Side-chain changes in an antibody Fv directed at a DUF3861 domain-containing protein

The starting design is an antibody Fv whose heavy chain (HC) lies across the strands of a DUF3861 domain-containing protein from Hyphomicrobiales, while its light chain (LC) meets an adjoining loop. All structures and binding outcomes here come from computation rather than experiment.

Target sequence: MPHAYAIEVTDISPRTDDRVGPSYDFTFTNHDDLNEIVARFQRRDLFDHNESKAFVTGLKLLGGVMLNHRAEPLFAEFAPAFKQFMKTLKSGAKPQEAQA

Starting design: VH: DVQLQESGPSLVKPSQTLSLTCSVTGDSIAFQRSSWIRKFPGNRLEYMGYVLTVRIKHYNPSLKSRISITRDTSKNQYYLDLNSVTTEDTATYYCANNELKYWGQGTLVTVSA VL: DIVLTQSPATLSVTPGNSVSLSCRASQSILEDLHWYQQKSHESPRLLIKAAEIRESGIPSRFSGSGSGTDFTLSINSVETEDFGMYFCQQSYYKPYTFGGGTKLEIK

This is the structural model for those sequences.
Amino acid sequence: MPHAYAIEVTDISPRTDDRVGPSYDFTFTNHDDLNEIVARFQRRDLFDHNESKAFVTGLKLLGGVMLNHRAEPLFAEFAPAFKQFMKTLKSGAKPQEAQA
Amino acid sequence: DVQLQESGPSLVKPSQTLSLTCSVTGDSIAFQRSSWIRKFPGNRLEYMGYVLTVRIKHYNPSLKSRISITRDTSKNQYYLDLNSVTTEDTATYYCANNELKYWGQGTLVTVSA
Amino acid sequence: DIVLTQSPATLSVTPGNSVSLSCRASQSILEDLHWYQQKSHESPRLLIKAAEIRESGIPSRFSGSGSGTDFTLSINSVETEDFGMYFCQQSYYKPYTFGGGTKLEIK
């Protein structure tokens, strides 16, 4: 069963007035449990925890849009490279000979 | 075909709670913003607020804590509650979908003793 | 709150002529400005989203332009069915706000 998420992005940059910054929100579905993927990725210790959340979330958002629009010319040259990047990322750059 | 329809009382007494229902057909309200807008006499429109989830809600500060928007996704309905009304809350109330593409027909609510 | 000032308040036009309606924001809202038409006894109808993107089903005589604080709705060759109220609405800062409207009427 696919997961459903909601995301709100708020500009928290310092402001000279006391107004709250602009924001937008949307929903996103994905087959993956993003909380679990973030936790697994954080254990690899490649980035700090905040960067790991941003990285995983960004990848899943982009990948989801690409999957929904496979015929879109915008993605034609990028999709193969993105697929190869995901393969490299999931392998964790394992030694060529590791046996488990 | 997406349709929204407001229902509820057309007359409410001052100090009471105005409660309206938006019934939606042709699309699911889950994962979309559920909005209420009102039009005062004199053609002034006010965006009252929306709910996307139980944790993502945005209400117009002009309404302070008087407003609540809730939803029942199993009935594909959402609701407006406006507490402590005065005659200044007399308006035509609209529900509208996620980007205000589809609107209900509007329901006039008069607040009068 | 972001104030949207629409001008003129009323615009009288002979069918066949072209018009422009103005909406000015009290501060930049980028391109998060939307245009609606409302005829008597009807609900608002979305015409233009994101300043310049015509909603599907809207005639090509309607177009929008602008960015930042100054926005324009243009109607080429006004038809009798176009008379009514026109509102702009911003969705950049919360609370979202509407302009005061422009009435387009036959002359």
């Amino acid at each position: 069963m696919p997961h459903a998420y909601a995301i709100e992005v708020t500009d928290i940059s310092p402001r000279t007035d006391d107004r709250v910054g602009p924001s937008y929100d949307f929903t996103f579905t994905n087959h993956d449990d993003l909380n679990e993927i973030v936790a697994r990725f954080q254990r690899r210790d490649l980035f700090d925890h905040n960067e790991s959340k941003a990285f995983v979330t960004g990848l899943k958002l982009l990948g989801g849009v690409m999957l929904n629009h496979r015929a879109e010319p915008l993605f034609a040259e990028f999709a193969p490279a993105f697929k190869q990047f995901m393969k490299t990322l999931k392998s964790g750059a394992k030694p060529q000979e590791a046996q488990a | 075909d997406v349709q929204l329809q407001e229902s509820g009382p057309s007359l409410v007494k001052p100090s009471q709670t105005l409660s309206l229902t938006c019934s939606v057909t042709g699309d699911s309200i889950a994962f979309q913003r559920s909005s209420w807008i009102r039009k005062f006499p004199g053609n002034r429109l006010e965006y009252m607020g929306y709910v996307l989830t139980v944790r993502i809600k945005h209400y117009n500060p002009s309404l302070k804590s008087r407003i609540s928007i809730t939803r029942d996704t199993s009935k594909n309905q959402y609701y407006l509650d406006l507490n402590s009304v005065t005659t200044e809350d007399t308006a035509t109330y609209y529900c509208a979908n996620n980007e205000l593409k589809y609107w209900g027909q509007g329901t006039l609510v008069t607040v009068s003793a | 709150d972001i104030v949207l000032t629409q001008s003129p308040a009323t615009l009288s036009v002979t069918p066949g002529n072209s018009v422009s309606l103005s909406c000015r924001a009290s501060q930049s809202i980028l391109e998060d400005l939307h245009w609606y038409q409302q005829k008597s006894h009807e609900s608002p109808r979305l015409l233009i989203k994101a300043a310049e993107i015509r909603e599907s089903g809207i005639p090509s005589r309607f177009s929008g332009s602008g960015s930042g604080t100054d926005f324009t709705l243009s109607i080429n060759s006004v038809e009798t069915e176009d008379f009514g109220m026109y509102f702009c609405q911003q969705s950049y800062y919360k609370p979202y706000t509407f302009g005061g409207g422009t009435k387009l009427e036959i002359k």

Numbering is sequential along each chain rather than following an antibody scheme. Binder residues are marked HC or LC, and unmarked residues belong to the target.

On the strands, HC Arg33 forms a salt bridge with Asp25, which also hydrogen-bonds to HC Tyr50 and touches HC Leu52 and HC Ile56. HC Phe31 covers Ala4 and Thr27, and HC His58 hydrogen-bonds to Glu8. LC Tyr92 and LC Tyr93 rest against the loop at Pro22, and LC Lys94 hydrogen-bonds to Ser23. Each variant is compared with the parent sequence, meaning the best design up to that point.

1. The variant with HC Ile56Thr and LC Tyr93Leu is predicted to perform worse than the parent sequence. The smaller HC Thr56 loses Ala6 and only grazes Glu8 and Asp25. LC Leu93 still covers Gly21 and Pro22 but has no hydroxyl to bond with Arg15, and LC Lys94 loses its bond to the Ser23 backbone.

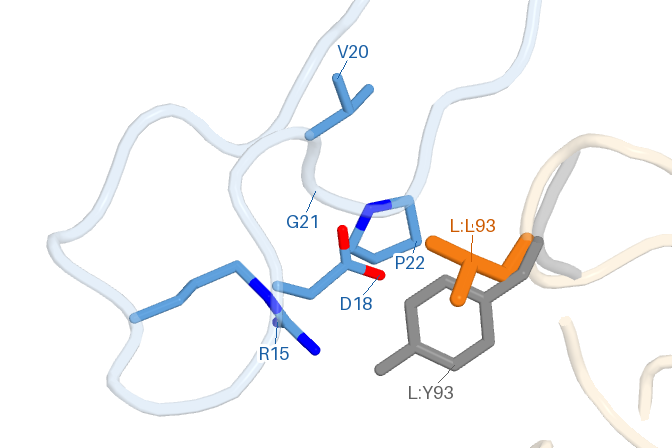
LC Tyr93Leu near Arg15, Gly21 and Pro22, with the old side chain gray, the new one orange and target residues blue. In every panel, a dashed line is a polar contact in that particular model; a bond that most other predictions lack is treated as absent in the text.

2. With HC Arg33Ser, HC Leu52Arg and LC Tyr92Leu, the complex is expected to form less readily. HC Ser33 no longer reaches Asp25, and HC Arg52 takes over the salt bridge. LC Leu92 keeps Pro22, while HC Ile56 loses Ala6. Supplying the charge from another position apparently does not make up for the losses.

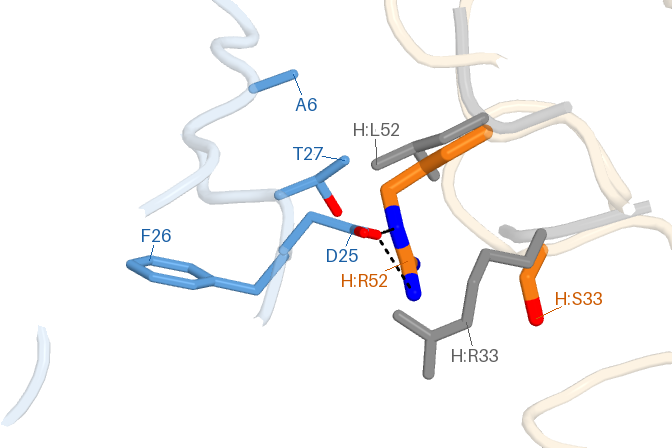
HC Leu52Arg and HC Arg33Ser beside Asp25, Phe26 and Thr27.

3. When HC Tyr50Asp and LC Tyr92Leu are introduced, predicted binding is greatly weakened. The complex cannot be modelled reliably, so its contacts are unknown. Replacing a hydrogen-bond donor beside Asp25 with another negative charge plausibly causes repulsion.

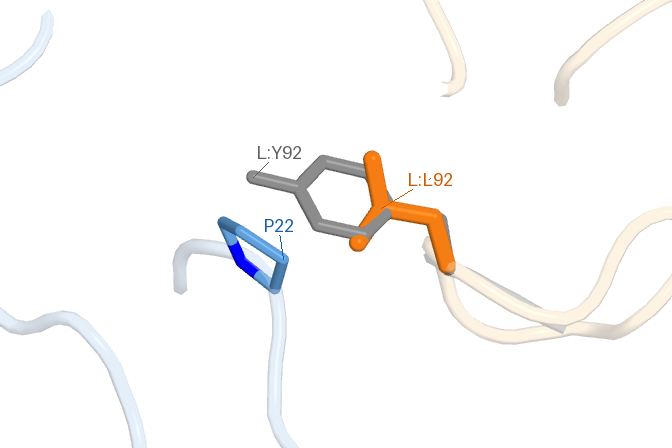
LC Tyr92Leu beside Pro22.

4. Computed affinity following HC Ser28Asp, HC Phe31Met and LC Tyr93Trp turns out higher. LC Trp93 gives up the hydrogen bond to Arg15 but spreads across Arg15, Arg19, Gly21 and Pro22, a surface that suits a broad aromatic ring. The flexible HC Met31 keeps the backbone bond to Thr27 and trades Ala4 for Phe28. HC Asp28 makes no lasting contact. The individual contributions cannot be separated, and all three changes enter the parent sequence.

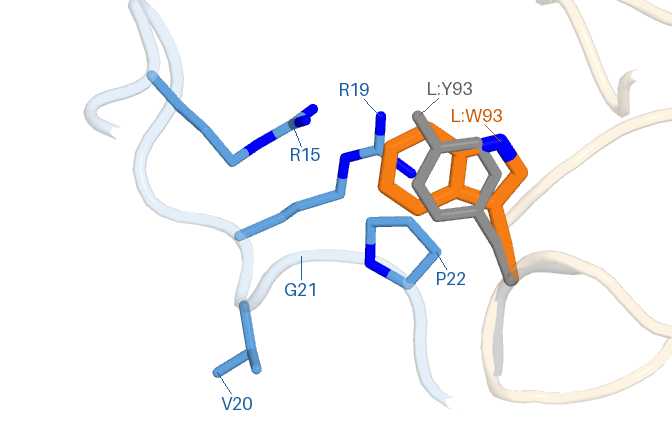
LC Tyr93Trp against Arg15, Arg19, Gly21 and Pro22.

5. The variant with HC Tyr50Arg and LC Trp93Phe is predicted to bind much more weakly than the parent sequence. HC Arg50 forms a salt bridge with Asp25 but loses the ring's close fit, and the smaller LC Phe93 retains only Pro22. HC Met31 also loses its packing against Thr27, and HC Ile56 loses Ala6 and Asp25.

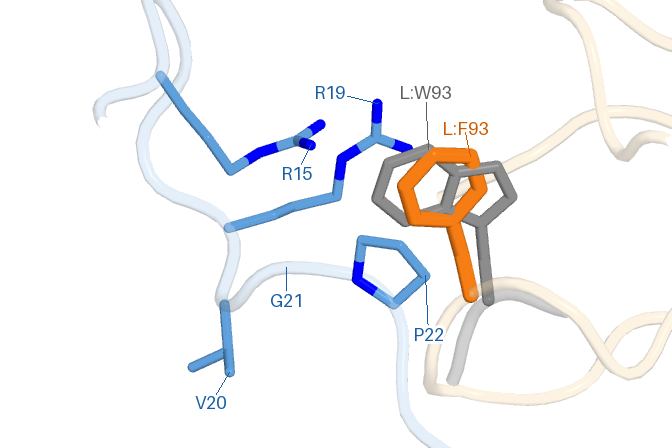
LC Trp93Phe near Arg15, Arg19, Gly21 and Pro22.

6. The combination of HC Met31Leu, HC Ile56Gln and LC Lys94Gly performs far worse in the prediction. HC Leu31 keeps only the backbone bond to Thr27. Polar HC Gln56 skims the strands where isoleucine sat snugly, and LC Gly94, lacking a side chain, loses the bonds to Ser23.

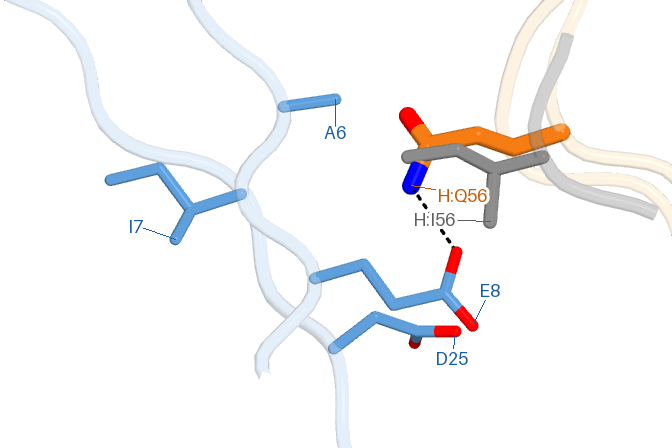
HC Ile56Gln over Ala6, Ile7, Glu8 and Asp25.

7. With HC Met31Phe, HC Arg33Pro and LC Lys94Val, the complex is expected to form much less readily. HC Phe31 returns to Ala4 at the expense of packing against Thr27 and Phe28. HC Pro33 cannot form the Asp25 salt bridge, nor can the nonpolar LC Val94 side chain bond to Ser23.

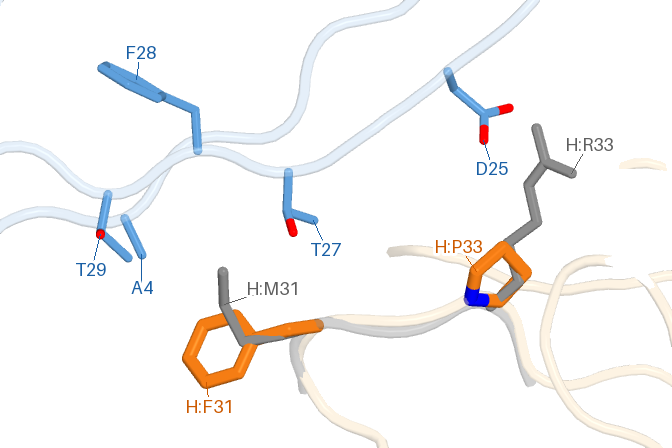
HC Met31Phe and HC Arg33Pro near Ala4, Asp25, Thr27 and Phe28.

8. When HC Val54Pro and LC Gln27Asp are introduced, modelled binding improves. LC Asp27 turns a neutral hydrogen bond with Arg19 into a salt bridge. This is the likelier cause, since HC position 54 stays clear of the target, although proline could help by stiffening its loop. Both changes are carried forward.

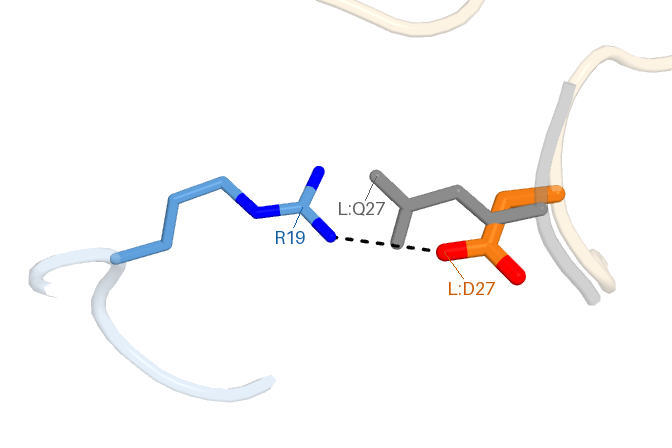
LC Gln27Asp beside Arg19.

9. Predicted affinity following HC Arg33Lys, HC Leu52Val and LC Tyr92Lys turns out far lower. HC Lys33 keeps the salt bridge but not arginine's hydrogen bond to the Asp25 backbone. The shorter HC Val52 only brushes Asp25 and Thr27, while LC Lys92 still meets Pro22. Preserving charge is seemingly insufficient when the surrounding fit loosens.

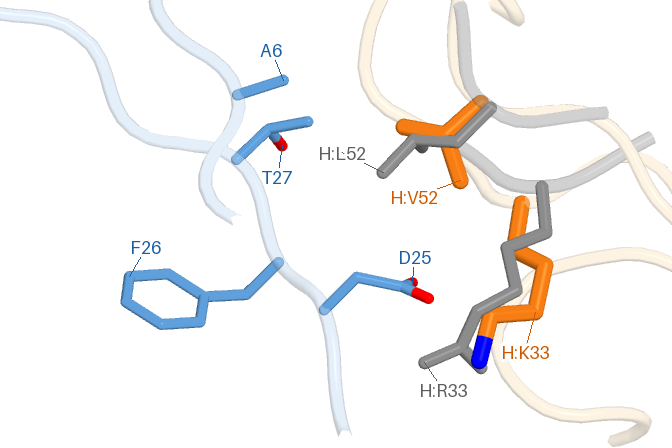
HC Leu52Val and HC Arg33Lys near Ala6, Asp25 and Thr27.

10. The variant with HC Leu52Ile, HC Thr53Val and LC Tyr92Trp is expected to bind more weakly than the parent sequence. HC Ile52, branched closer to the backbone, loses Thr27, and HC Arg33 loses its bond to the Asp25 backbone. HC Val53 settles against Ala6, HC Met31 shifts toward Thr29 and LC Trp92 keeps Pro22, apparently without offsetting the losses.

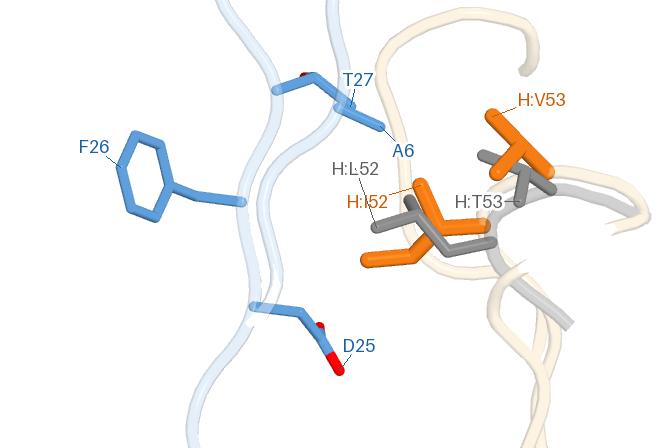
HC Leu52Ile and HC Thr53Val near Ala6, Asp25 and Thr27.

11. The variant with HC Arg33Pro, HC Ile56Leu and HC His58Arg is computed to perform worse than the parent sequence. HC Arg58 gains a salt bridge with Glu8, but HC Pro33 forfeits the one with Asp25. HC Leu56 loses Ala6 and Glu8, suggesting that shape matters here as well as hydrophobicity.

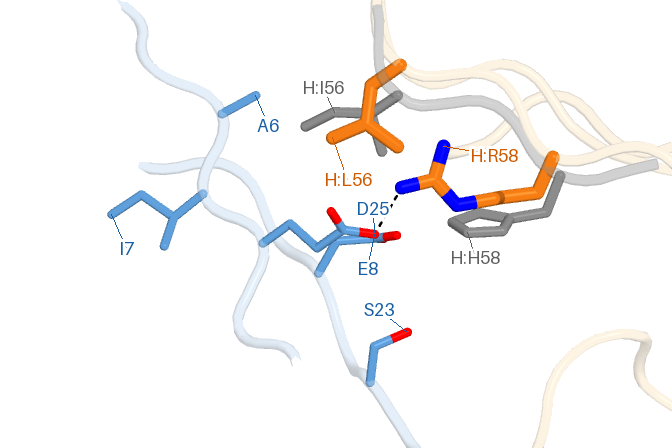
HC Ile56Leu and HC His58Arg near Ala6, Glu8 and Asp25.

12. With HC Tyr50Asn, LC Tyr92Thr and LC Lys94Gln, the complex is predicted to form far less readily. The short HC Asn50 misses Asp25, HC Ile56 loses Ala6 and Asp25, and LC Gln94 only grazes Ser23. LC Thr92 exchanges its Pro22 contact for a bond between its backbone and that of Ser23.

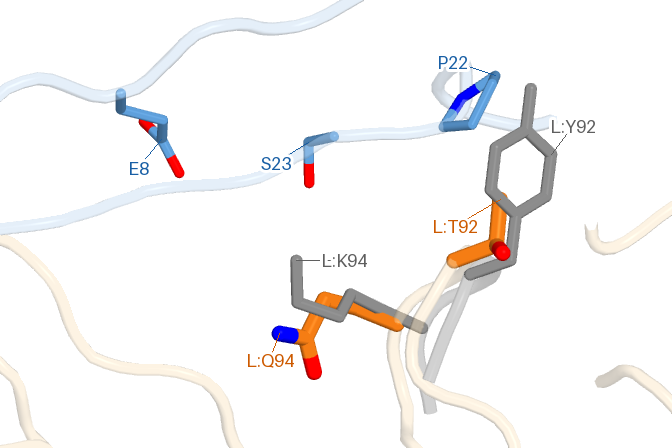
LC Tyr92Thr and LC Lys94Gln near Glu8, Pro22 and Ser23.

13. When HC Ala30Leu and LC Tyr96Phe are introduced, predicted binding improves. HC Leu30 lightly touches Ala4, and LC Phe96, like the tyrosine before it, makes no persistent contact. HC Met31 extends to Thr29, while HC Arg33 loses its bond to the Asp25 backbone. These small shifts do not clearly explain the gain. Both changes join the parent sequence.

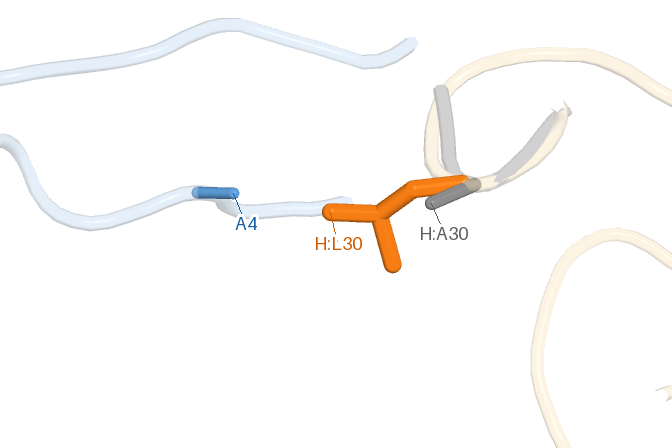
HC Ala30Leu beside Ala4.

14. Modelled affinity following HC Leu30Phe, HC Met31Ile and LC Asp27Gly turns out lower. HC Phe30 sits more firmly on Ala4, but HC Ile31 lacks methionine's reach to Phe28 and Thr29. LC Gly27 removes the salt bridge with Arg19, which also loses contact with LC Trp93.

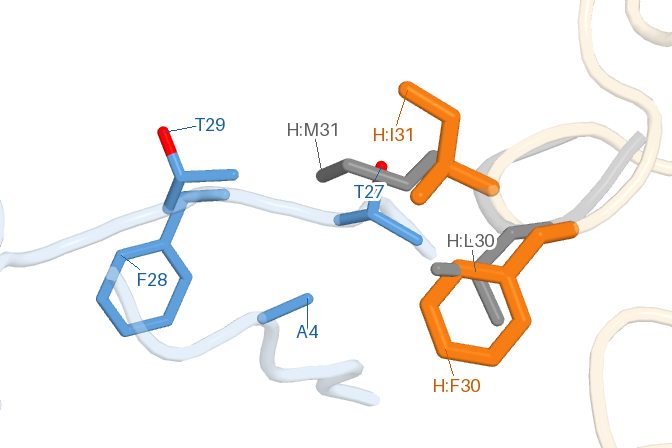
HC Met31Ile and HC Leu30Phe near Ala4, Thr27, Phe28 and Thr29.

15. The variant with HC Tyr50Lys and LC Asp27Leu is expected to bind more weakly than the parent sequence. HC Lys50 pairs with Asp25 but lacks the ring's packing, and LC Leu27 touches Arg19 without complementing its charge. HC Leu52 moves from Thr27 to Ala6, and HC Ile56 loses Ala6 and Glu8.

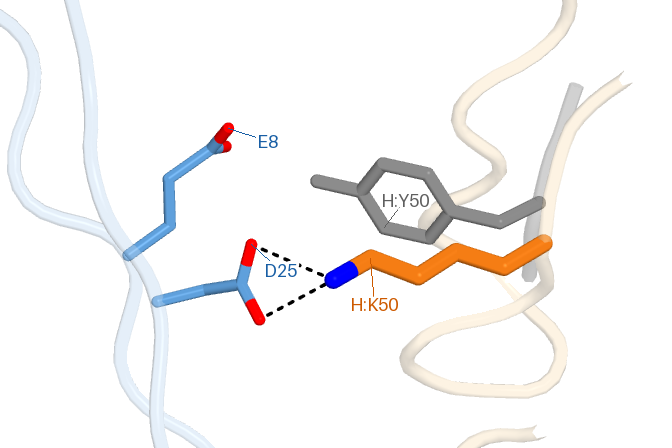
HC Tyr50Lys near Glu8 and Asp25.

The best design overall is variant 13, which carries HC Ser28Asp, Ala30Leu, Phe31Met and Val54Pro together with LC Gln27Asp, Tyr93Trp and Tyr96Phe. Its interface is modelled with confidence, and it is predicted to bind far better than the starting design.

Final design: VH: DVQLQESGPSLVKPSQTLSLTCSVTGDDILMQRSSWIRKFPGNRLEYMGYVLTPRIKHYNPSLKSRISITRDTSKNQYYLDLNSVTTEDTATYYCANNELKYWGQGTLVTVSA VL: DIVLTQSPATLSVTPGNSVSLSCRASDSILEDLHWYQQKSHESPRLLIKAAEIRESGIPSRFSGSGSGTDFTLSINSVETEDFGMYFCQQSYWKPFTFGGGTKLEIK

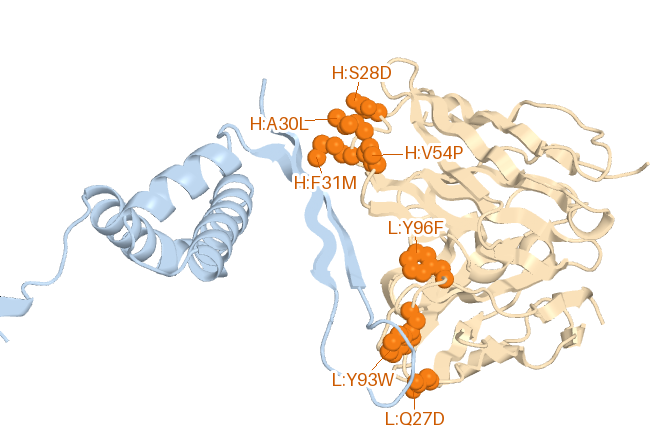
The final complex, with the target pale blue, the binder pale orange and side chains that differ from the start shown as orange spheres.

Because every variant combines changes, preferences at single positions are inferences. On the strands, the predictions favor surrounding Asp25 with the positive charge of HC Arg33, the ring and hydroxyl of HC Tyr50, and the hydrophobic HC Leu52 and HC Ile56. They also favor a long, flexible HC Met31 along Thr27 to Thr29, with HC His58 bonding to Glu8. Around the loop, they favor a broad LC Trp93 over Arg15, Arg19, Gly21 and Pro22, an acidic LC Asp27 facing Arg19, LC Tyr92 against Pro22 and LC Lys94 bonding to Ser23.

The predictions disfavor charged or short side chains at HC position 50, replacing HC Arg33 or LC Lys94, and shrinking LC Trp93. Even conservative swaps at HC positions 52 and 56 lose contacts, and a new salt bridge appears to be a poor trade when close packing is lost with it.